The starting design was a 69-residue, four-helix minibinder modelled against a LysM peptidoglycan-binding domain-containing protein from Clostridium.

Target sequence: MDFYIKYSDSEMLMLPVTPSDFTIQAGNNTQNVTVTNIGELSLWGPEKLRSISIQSFFPYRFHSSYCSYRGFPKPWDCIETINKWRNSGKPIRLLIIDRSREVDINIEMLIETLDASMRDASGDVYFTLAFKEYRRVKLEQVKGNQNIEPVRPTPPTVPSKPSSGQRTHKVVSGDTLWGLAKKYYGNGSKYPTIFNANKDKIKDPNLILTGWVLVIP

Starting design: QSFVDAIEFMSARGLFADSPQAFIDEANALGDEAFGRIVDRKRRRQGLPPLSDAEMQRVFTLYLRFFRQ

Computed backbone of the complex, before any changes:
């Protein structure tokens, strides 16, 4: 049984590892409507859209014991692709094809959620996908909304000199642990050294307060 | 925070010029001291200015939490 997520004629992903099981959920909708002179009424709604949940993993390497094909995209590339499709707001087509090449499932769906995790150092990525059936309606669409991207600058400099033992730095506006590690160690990636020396004050490495005196080991 | 949120945040900052997997593999292979240079190279290839120190710290923190092996 082969699982395909088709976004367009040119963008499709076959799952490298077939899920052993999947769940379909359906039901009827009811809703309450308030009428001014009568009060609240309970109305029977249209049939509830179907939901499908799938759990599997994206393997880092091919293994003939569980991979359906060779040359599949690497795990985080798969995750990014699916998440871009989810964020597009466009439906995908979920195709599930049995071993006789008959189509068991062919449903237009929205990707509702994508959860991912790693469980070991193999590079394999485990995921849960939740789909909701997409139903086309004849409506005018209403557009909404916007991007915001802030930008900002710059510290002054103070000379420093290593001495035996510990040194300190008083936090000023615009300081970051990355910037301090770059200043004192030549590389911002060493900021965990400053963070770990100041855990009594610093709870979040991305948040240091003006006026703090930090130990620079 | 989640792995998917981390991928989304790092993608929005132009770290994935080639692909997320290529970035993560390169950062793991070259080590933490190369991280800033890798990010700057990926952004430069896209015509983007360098990240601020604050944004660089945020993406490196996510890398350490979720993707460093």
């Amino acid at each position: 049984m082969d699982f395909y997520i088709k976004y367009s004629d040119s963008e499709m992903l076959m799952l490298p590892v077939t899920p052993s099981d999947f769940t379909i959920q359906a039901g009827n909708n009811t809703q309450n409507v308030t009428v001014t002179n009568i009060g609240e009424l309970s109305l029977w709604g249209p049939e509830k859209l179907r939901s499908i949940s799938i759990q599997s993993f994206f393997p880092y390497r091919f293994h003939s014991s569980y991979c359906s094909y060779r040359g599949f995209p690497k795990p985080w590339d798969c995750i990014e692709t699916i998440n871009k499709w989810r964020n597009s707001g466009k439906p995908i087509r979920l195709l599930i094809i049995d071993r006789s090449r008959e189509v068991d499932i062919n449903i237009e769906m929205l990707i509702e959620t994508l959860d991912a995790s790693m469980r070991d150092a193999s590079g394999d990525v485990y995921f849960t996908l939740a789909f909701k059936e997409y139903r086309r309606v004849k409506l005018e669409q209403v557009k909404g909304n916007q991007n915001i991207e802030p930008v900002r600058p710059t510290p002054p400099t103070v000379p420093s000199k290593p001495s035996s033992g510990q040194r300190t730095h008083k936090v000023v506006s615009g300081d970051t642990l990355w910037g301090l590690a770059k200043k004192y160690y030549g590389n911002g990636s060493k900021y965990p050294t400053i963070f770990n020396a100041n855990k009594d004050k610093i709870k979040d490495p991305n948040l240091i307060l003006t006026g703090w005196v930090l130990v620079i080991p | 925070q989640s792995f998917v949120d981390a991928i989304e945040f790092m993608s929005a900052r132009g770290l994935f010029a080639d692909s997320p997997q290529a970035f993560i593999d390169e950062a793991n292979a070259l080590g933490d001291e190369a991280f800033g240079r890798i990010v700057d190279r990926k952004r430069r290839r896209q015509g983007l200015p360098p990240l601020s120190d604050a944004e660089m710290q945020r993406v490196f923190t996510l890398y350490l939490r979720f993707f460093r092996q």

All structures and binding effects described here were computed, not measured.

The binder bridged two target patches. Its first two helices lay mainly against the surface around target W76, D77 and E80. Helix 4 ran across target W178 and Y191, both in helices, while helix 3 met the target loop carrying N187, S189 and K190. Each step mutated the reference, the best design up to that point, and was compared with it.

## Step 1: Position 57

Following the mutation of Q to N at position 57, the binder was predicted to bind far more strongly. This helix 4 residue kept its hydrogen bonds to target N206 and the backbone of L177, W178 and P205. It still lay against target W178 and Y191 but now leaned on T176 instead of L177, and binder R58 gained contact with target N206. The shorter amide probably fitted this site more snugly. The variant became the reference.

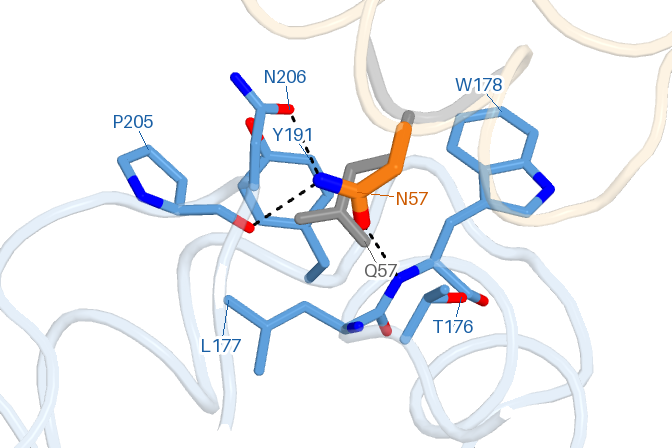
Q (gray) to N (orange) at position 57, with target T176, L177, W178, Y191, P205 and N206 in blue. The close-ups each come from a single predicted structure, whose polar contacts are dashed; the discussion ignores those that don't recur across predictions.

## Step 2: Position 56

Modeling suggested that, upon mutation of M to D at position 56, the binder lost much of its affinity. Methionine had rested on target W178, whereas aspartate, presumably too short and polar for that ring, found no lasting partner. The binder shifted, bringing its F16 onto target E80 but breaking helix 3's hydrogen bonds to target N187 and S189.

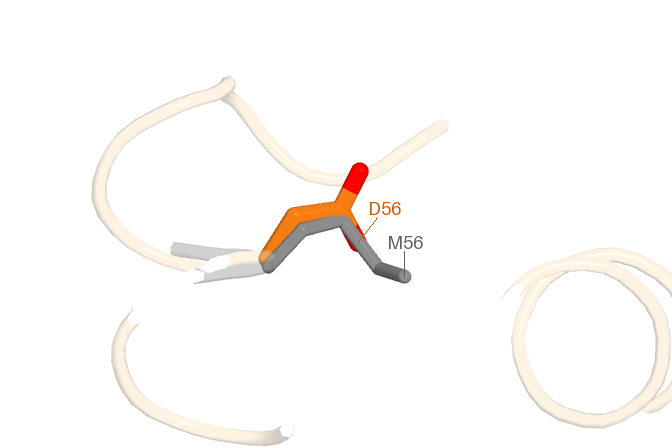
M to D at position 56, with the old binder laid onto the new pose.

## Step 3: Positions 20 and 60

P to E at position 20, with F to H at position 60, seemed to hurt predicted binding badly. The binder took a different pose, and glutamate lost the contacts that proline had made from helix 2 with target W76 and E80. Histidine, on helix 4, still met target W178, S189 and Y191 and added a hydrogen bond to Y191. Either mutation could have caused the loss.

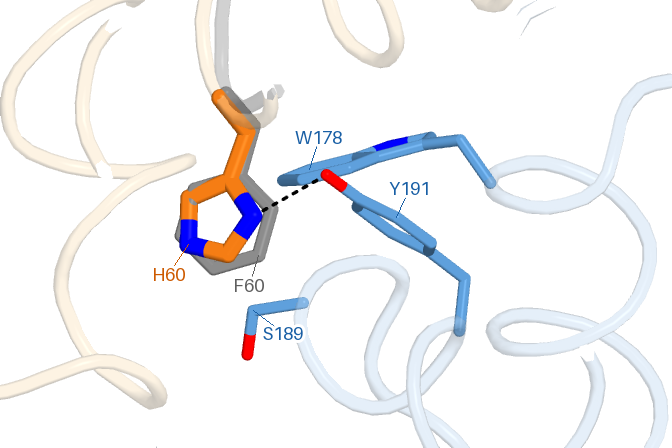
F to H at position 60, with target W178, S189 and Y191.

## Step 4: Position 60

Taken on its own, F to L at position 60 appeared to disfavor binding in the model. Leucine kept the same target neighbours, W178, S189 and Y191, and binder T61 gained contact with target N206. The contacts alone did not explain the loss, though a flat phenyl ring may complement these aromatic residues better than a branched chain.

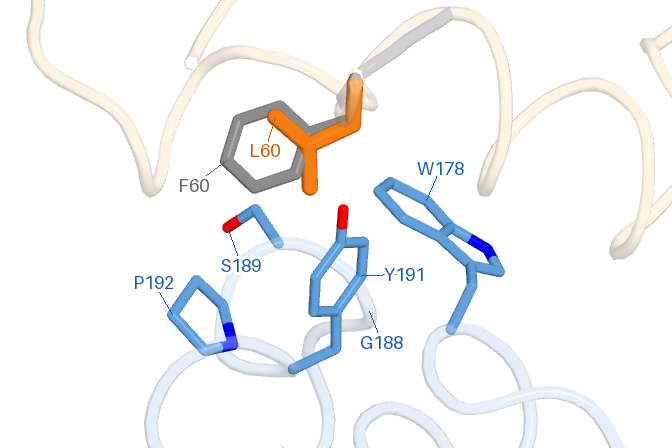
F to L at position 60, with target W178, G188, S189, Y191 and P192.

## Step 5: Positions 35 and 53

Following F to Y at position 35 and D to I at position 53, predicted binding was far weaker, and the binder could not be placed reliably. In the reference, both residues touched target W178, and D53 also met target G179 and formed a salt bridge with K182. Isoleucine cannot pair with lysine, and tyrosine adds a hydroxyl to be accommodated, but their effects were not separated.

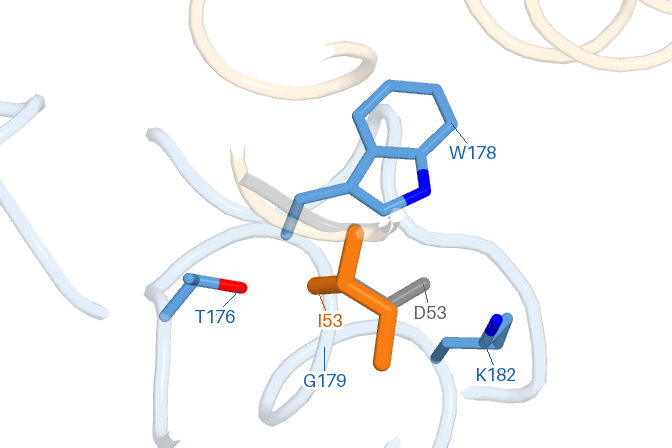
D to I at position 53, laid onto the earlier pose, with target T176, W178, G179 and K182.

## Step 6: Position 19

Modeling suggested that the binder gained affinity upon mutation of S to G at position 19. The loop serine had hydrogen-bonded to target D77, while glycine only grazed D77 and E80. The contacts offered no clear reason for the gain, although glycine may have eased the turn into helix 2. This variant became the reference.

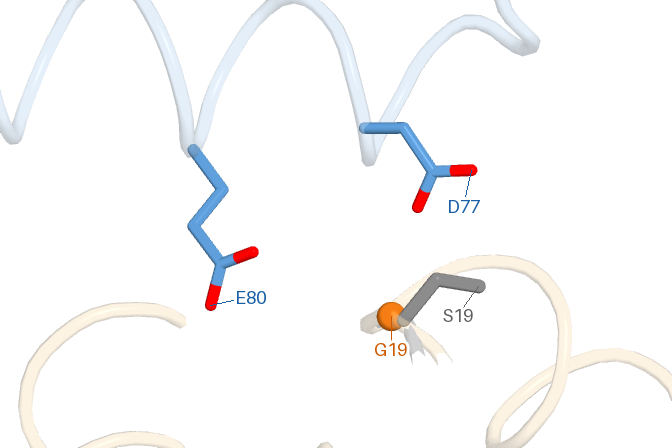
S to G at position 19, with target D77 and E80.

## Step 7: Positions 20 and 25

P to M at position 20, with D to S at position 25, seemed to help predicted binding. On helix 2, proline had lain against target W76, D77 and E80, and aspartate had hydrogen-bonded to target Y60. Neither replacement held a stable contact, and as the binder shifted, its F3 left target A116, S117 and M118. These losses did not explain the improvement. Both mutations were carried into the new reference.

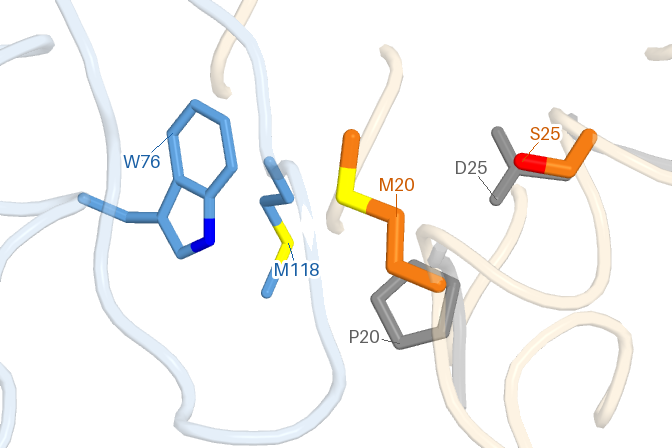
P to M at position 20 and D to S at position 25, with target W76 and M118.

## Step 8: Positions 55 and 62

Taken together, E to D at position 55 and L to N at position 62 appeared neutral for computed binding. Although the pose changed, neither helix 4 position engaged the target consistently before or after. The reference was kept.

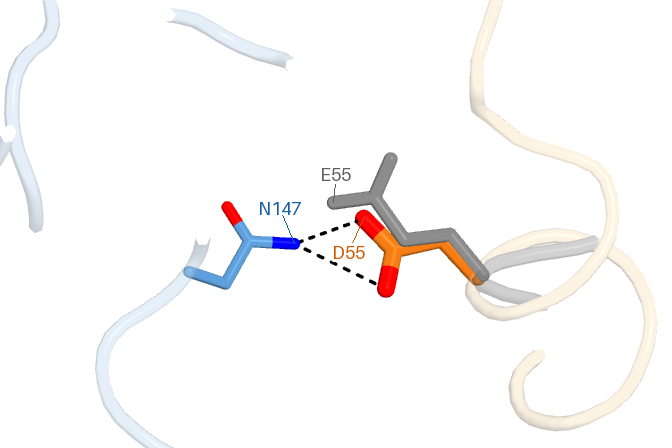
E to D at position 55, with target N147.

## Step 9: Position 60

Following F to S at position 60, the binder was expected to bind far more weakly. Serine still touched target W178 and Y191 but no longer S189, and both it and the binder's T61 backbone gained hydrogen bonds to Y191. In the shifted pose, binder N57 lost its hold on target T176, L177 and Y191. New polar bonds apparently could not replace the ring's bulk.

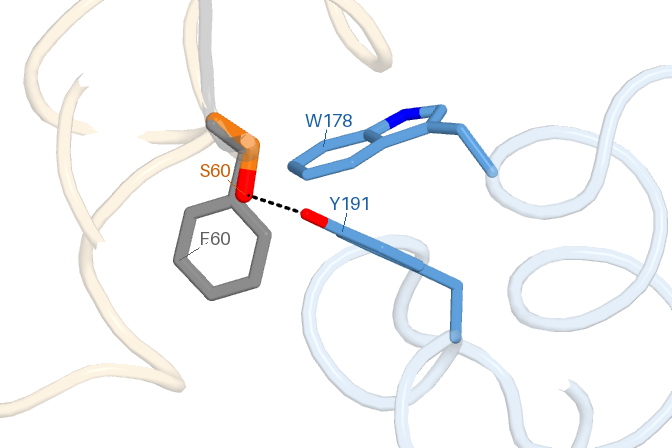
F to S at position 60, with target W178 and Y191.

## Step 10: Positions 32 and 33

Modeling suggested that, with D to S at position 32 and E to S at position 33, affinity fell sharply. These helix 3 residues kept their backbone hydrogen bonds to target S189 and N187, but the binder moved and its salt bridge from position 33 to target K190 vanished. Removing negative charge near that lysine was a plausible cause, though neither mutation was tested alone.

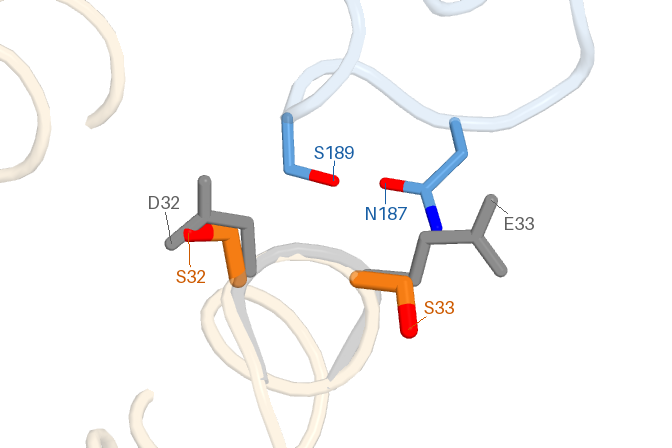
D to S at position 32 and E to S at position 33, with target N187 and S189.

## Step 11: Position 35

F to Q at position 35 seemed to hurt modelled binding severely. This helix 3 phenylalanine had only brushed target W178, and glutamine made no persistent contact. The binder shifted, its F60 reaching target P192 while its E33 lost the salt bridge to target K190. So large an effect from so light a contact suggested that the ring helped hold the binder's own helices in place.

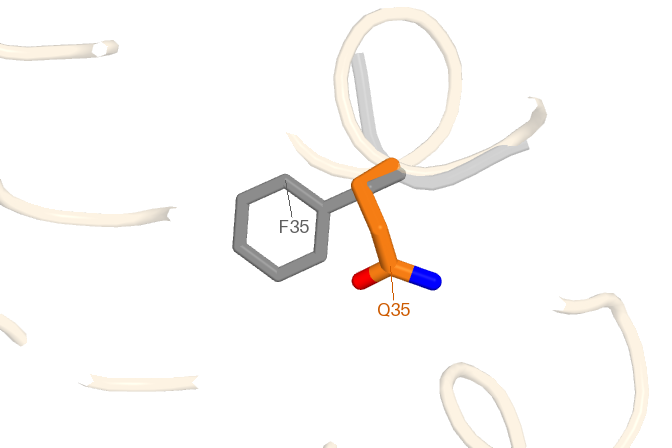
F to Q at position 35, with the old binder laid onto the new pose.

## Step 12: Positions 60 and 64

As a pair, F to E at position 60 and L to M at position 64 appeared to disfavor computed binding strongly, leaving no dependable pose. Phenylalanine had covered target W178, S189 and Y191, while leucine only skimmed Y191 and P192. A charge against this aromatic surface was the likelier problem, but methionine could not be ruled out.

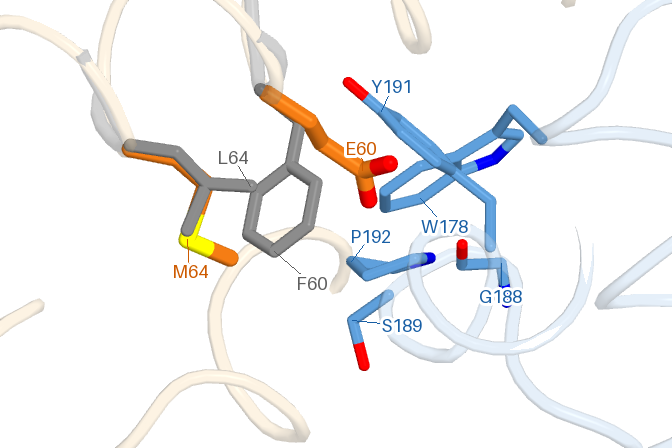
F to E at position 60 and L to M at position 64, laid onto the earlier pose, with target W178, G188, S189, Y191 and P192.

## Step 13: Positions 5 and 62

Following D to A at position 5 and L to N at position 62, the binder was predicted to bind more weakly. Neither site, on helices 1 and 4 respectively, had a regular target partner before or after. A shift brought binder F3 onto target A116, paired binder E8 with target R86 and let the binder's M20 backbone hydrogen-bond to target E80. These added contacts left the decline unexplained.

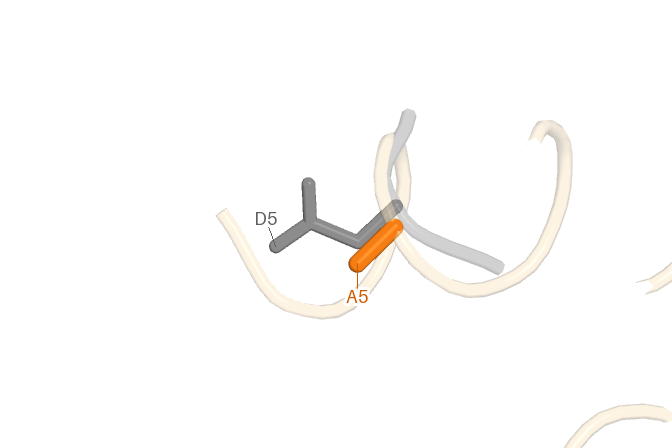
D to A at position 5, with the old binder laid onto the new pose.

## Step 14: Position 30

Modeling suggested that the binder retained its affinity upon mutation of L to E at position 30. The pose shifted, but neither side chain at this helix 2 site engaged the target, which may be why the charge was tolerated. The mutation was not kept.

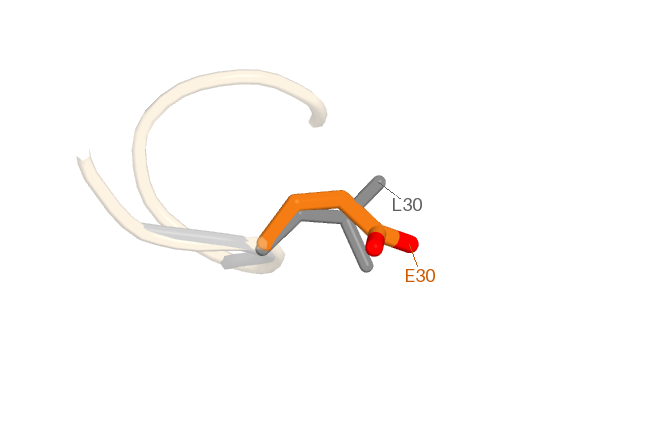
L to E at position 30, with the old binder laid onto the new pose.

## Step 15: Position 55

E to D at position 55 seemed not to matter for predicted binding. Despite some movement of the binder, the shorter acid, like the longer one, had no lasting target contact. The reference stood.

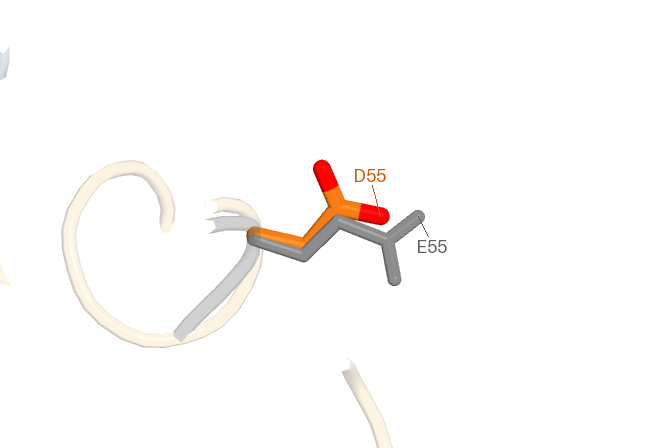
E to D at position 55, with the old binder laid onto the new pose.

## Step 16: Position 5

Taken on its own, D to A at position 5 appeared binding-neutral in the model and was not adopted. The pose shifted, and the site remained unengaged. The loss in step 13 may therefore have involved binder N62, although that residue had been tolerated in step 8.

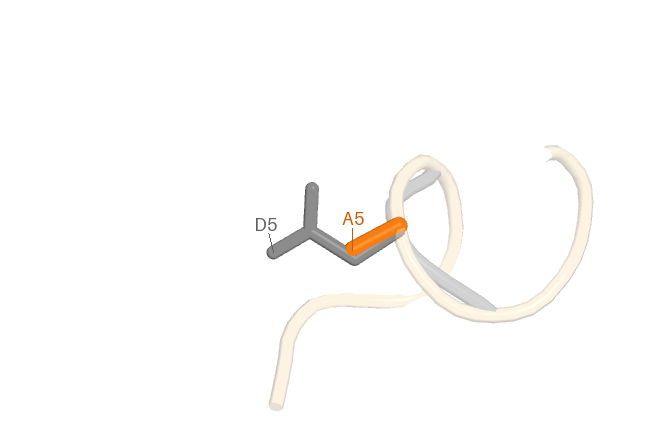
D to A at position 5, with the old binder laid onto the new pose.

## Step 17: Position 21

Following Q to L at position 21, the binder was predicted to bind about as strongly as before. This helix 2 glutamine had no stable partner in the reference, whereas leucine reached target M12, and a shift gave binder E8 a salt bridge with target R101. The new contacts brought no evident benefit, and the reference stayed.

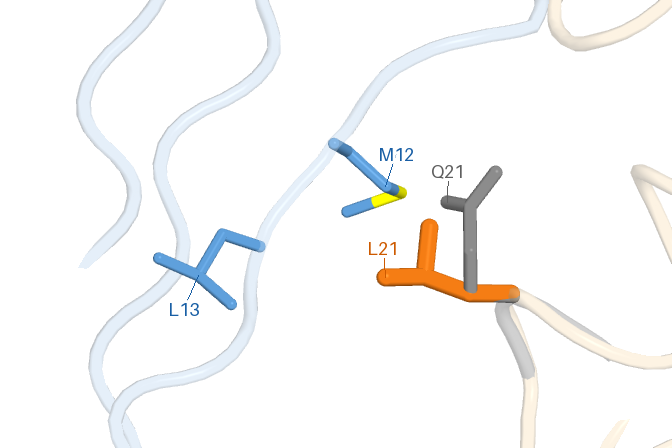
Q to L at position 21, with target M12 and L13.

## Step 18: Positions 21 and 53

Modeling suggested that, with Q to E at position 21 and D to E at position 53, the binder lost affinity. In a different pose, position 21 remained unengaged, while position 53 lost its salt bridge to target K182 and only grazed T176, W178 and G179. The longer acid may have fitted poorly, though the added charge at position 21 could have contributed.

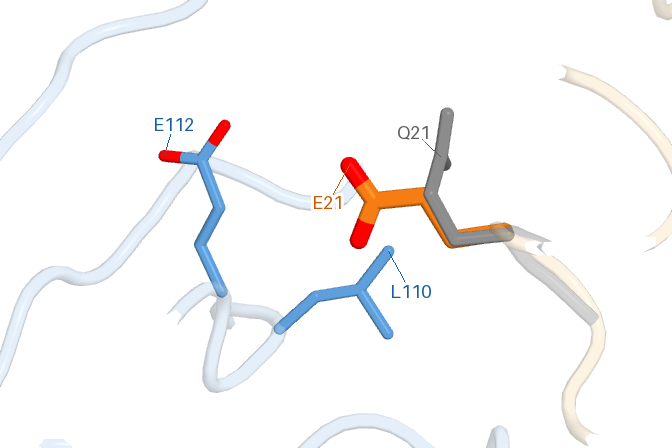
Q to E at position 21, with target L110 and E112.

## The resulting design

The best design was the reference from step 7, predicted to bind far better than the start and modelled with a confident interface. It carried S to G at position 19, P to M at position 20, D to S at position 25 and Q to N at position 57.

Final design: QSFVDAIEFMSARGLFADGMQAFISEANALGDEAFGRIVDRKRRRQGLPPLSDAEMNRVFTLYLRFFRQ

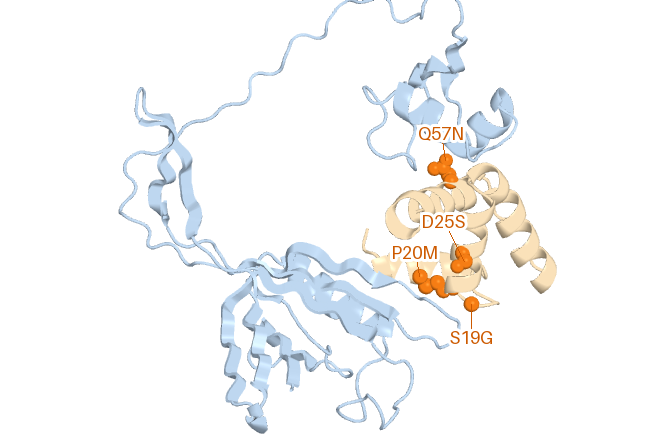
The whole final complex, with the target pale blue, the binder pale orange and the side chains that differ from the start as orange spheres.

The predictions favored a binder anchored by helices 3 and 4 around target W178 and Y191, while the early contacts around target W76 appeared dispensable. On helix 4, they favored a short amide at position 57 to bond with the target backbone and N206, a nonpolar methionine at 56 against W178, and phenylalanine at 60 against both rings. Binder R58 and T61 added hydrogen bonds but were never varied. Phenylalanine was also preferred at position 35, perhaps as internal support. Paired mutations pointed, less certainly, to aspartate at 53 facing target K182 and glutamate at 33 facing target K190.

The predictions argued against a short acid at position 56, a polar side chain at 35, a smaller or more polar one at 60, and disturbing either salt bridge. Extra contacts away from this patch did not reliably improve modelled binding.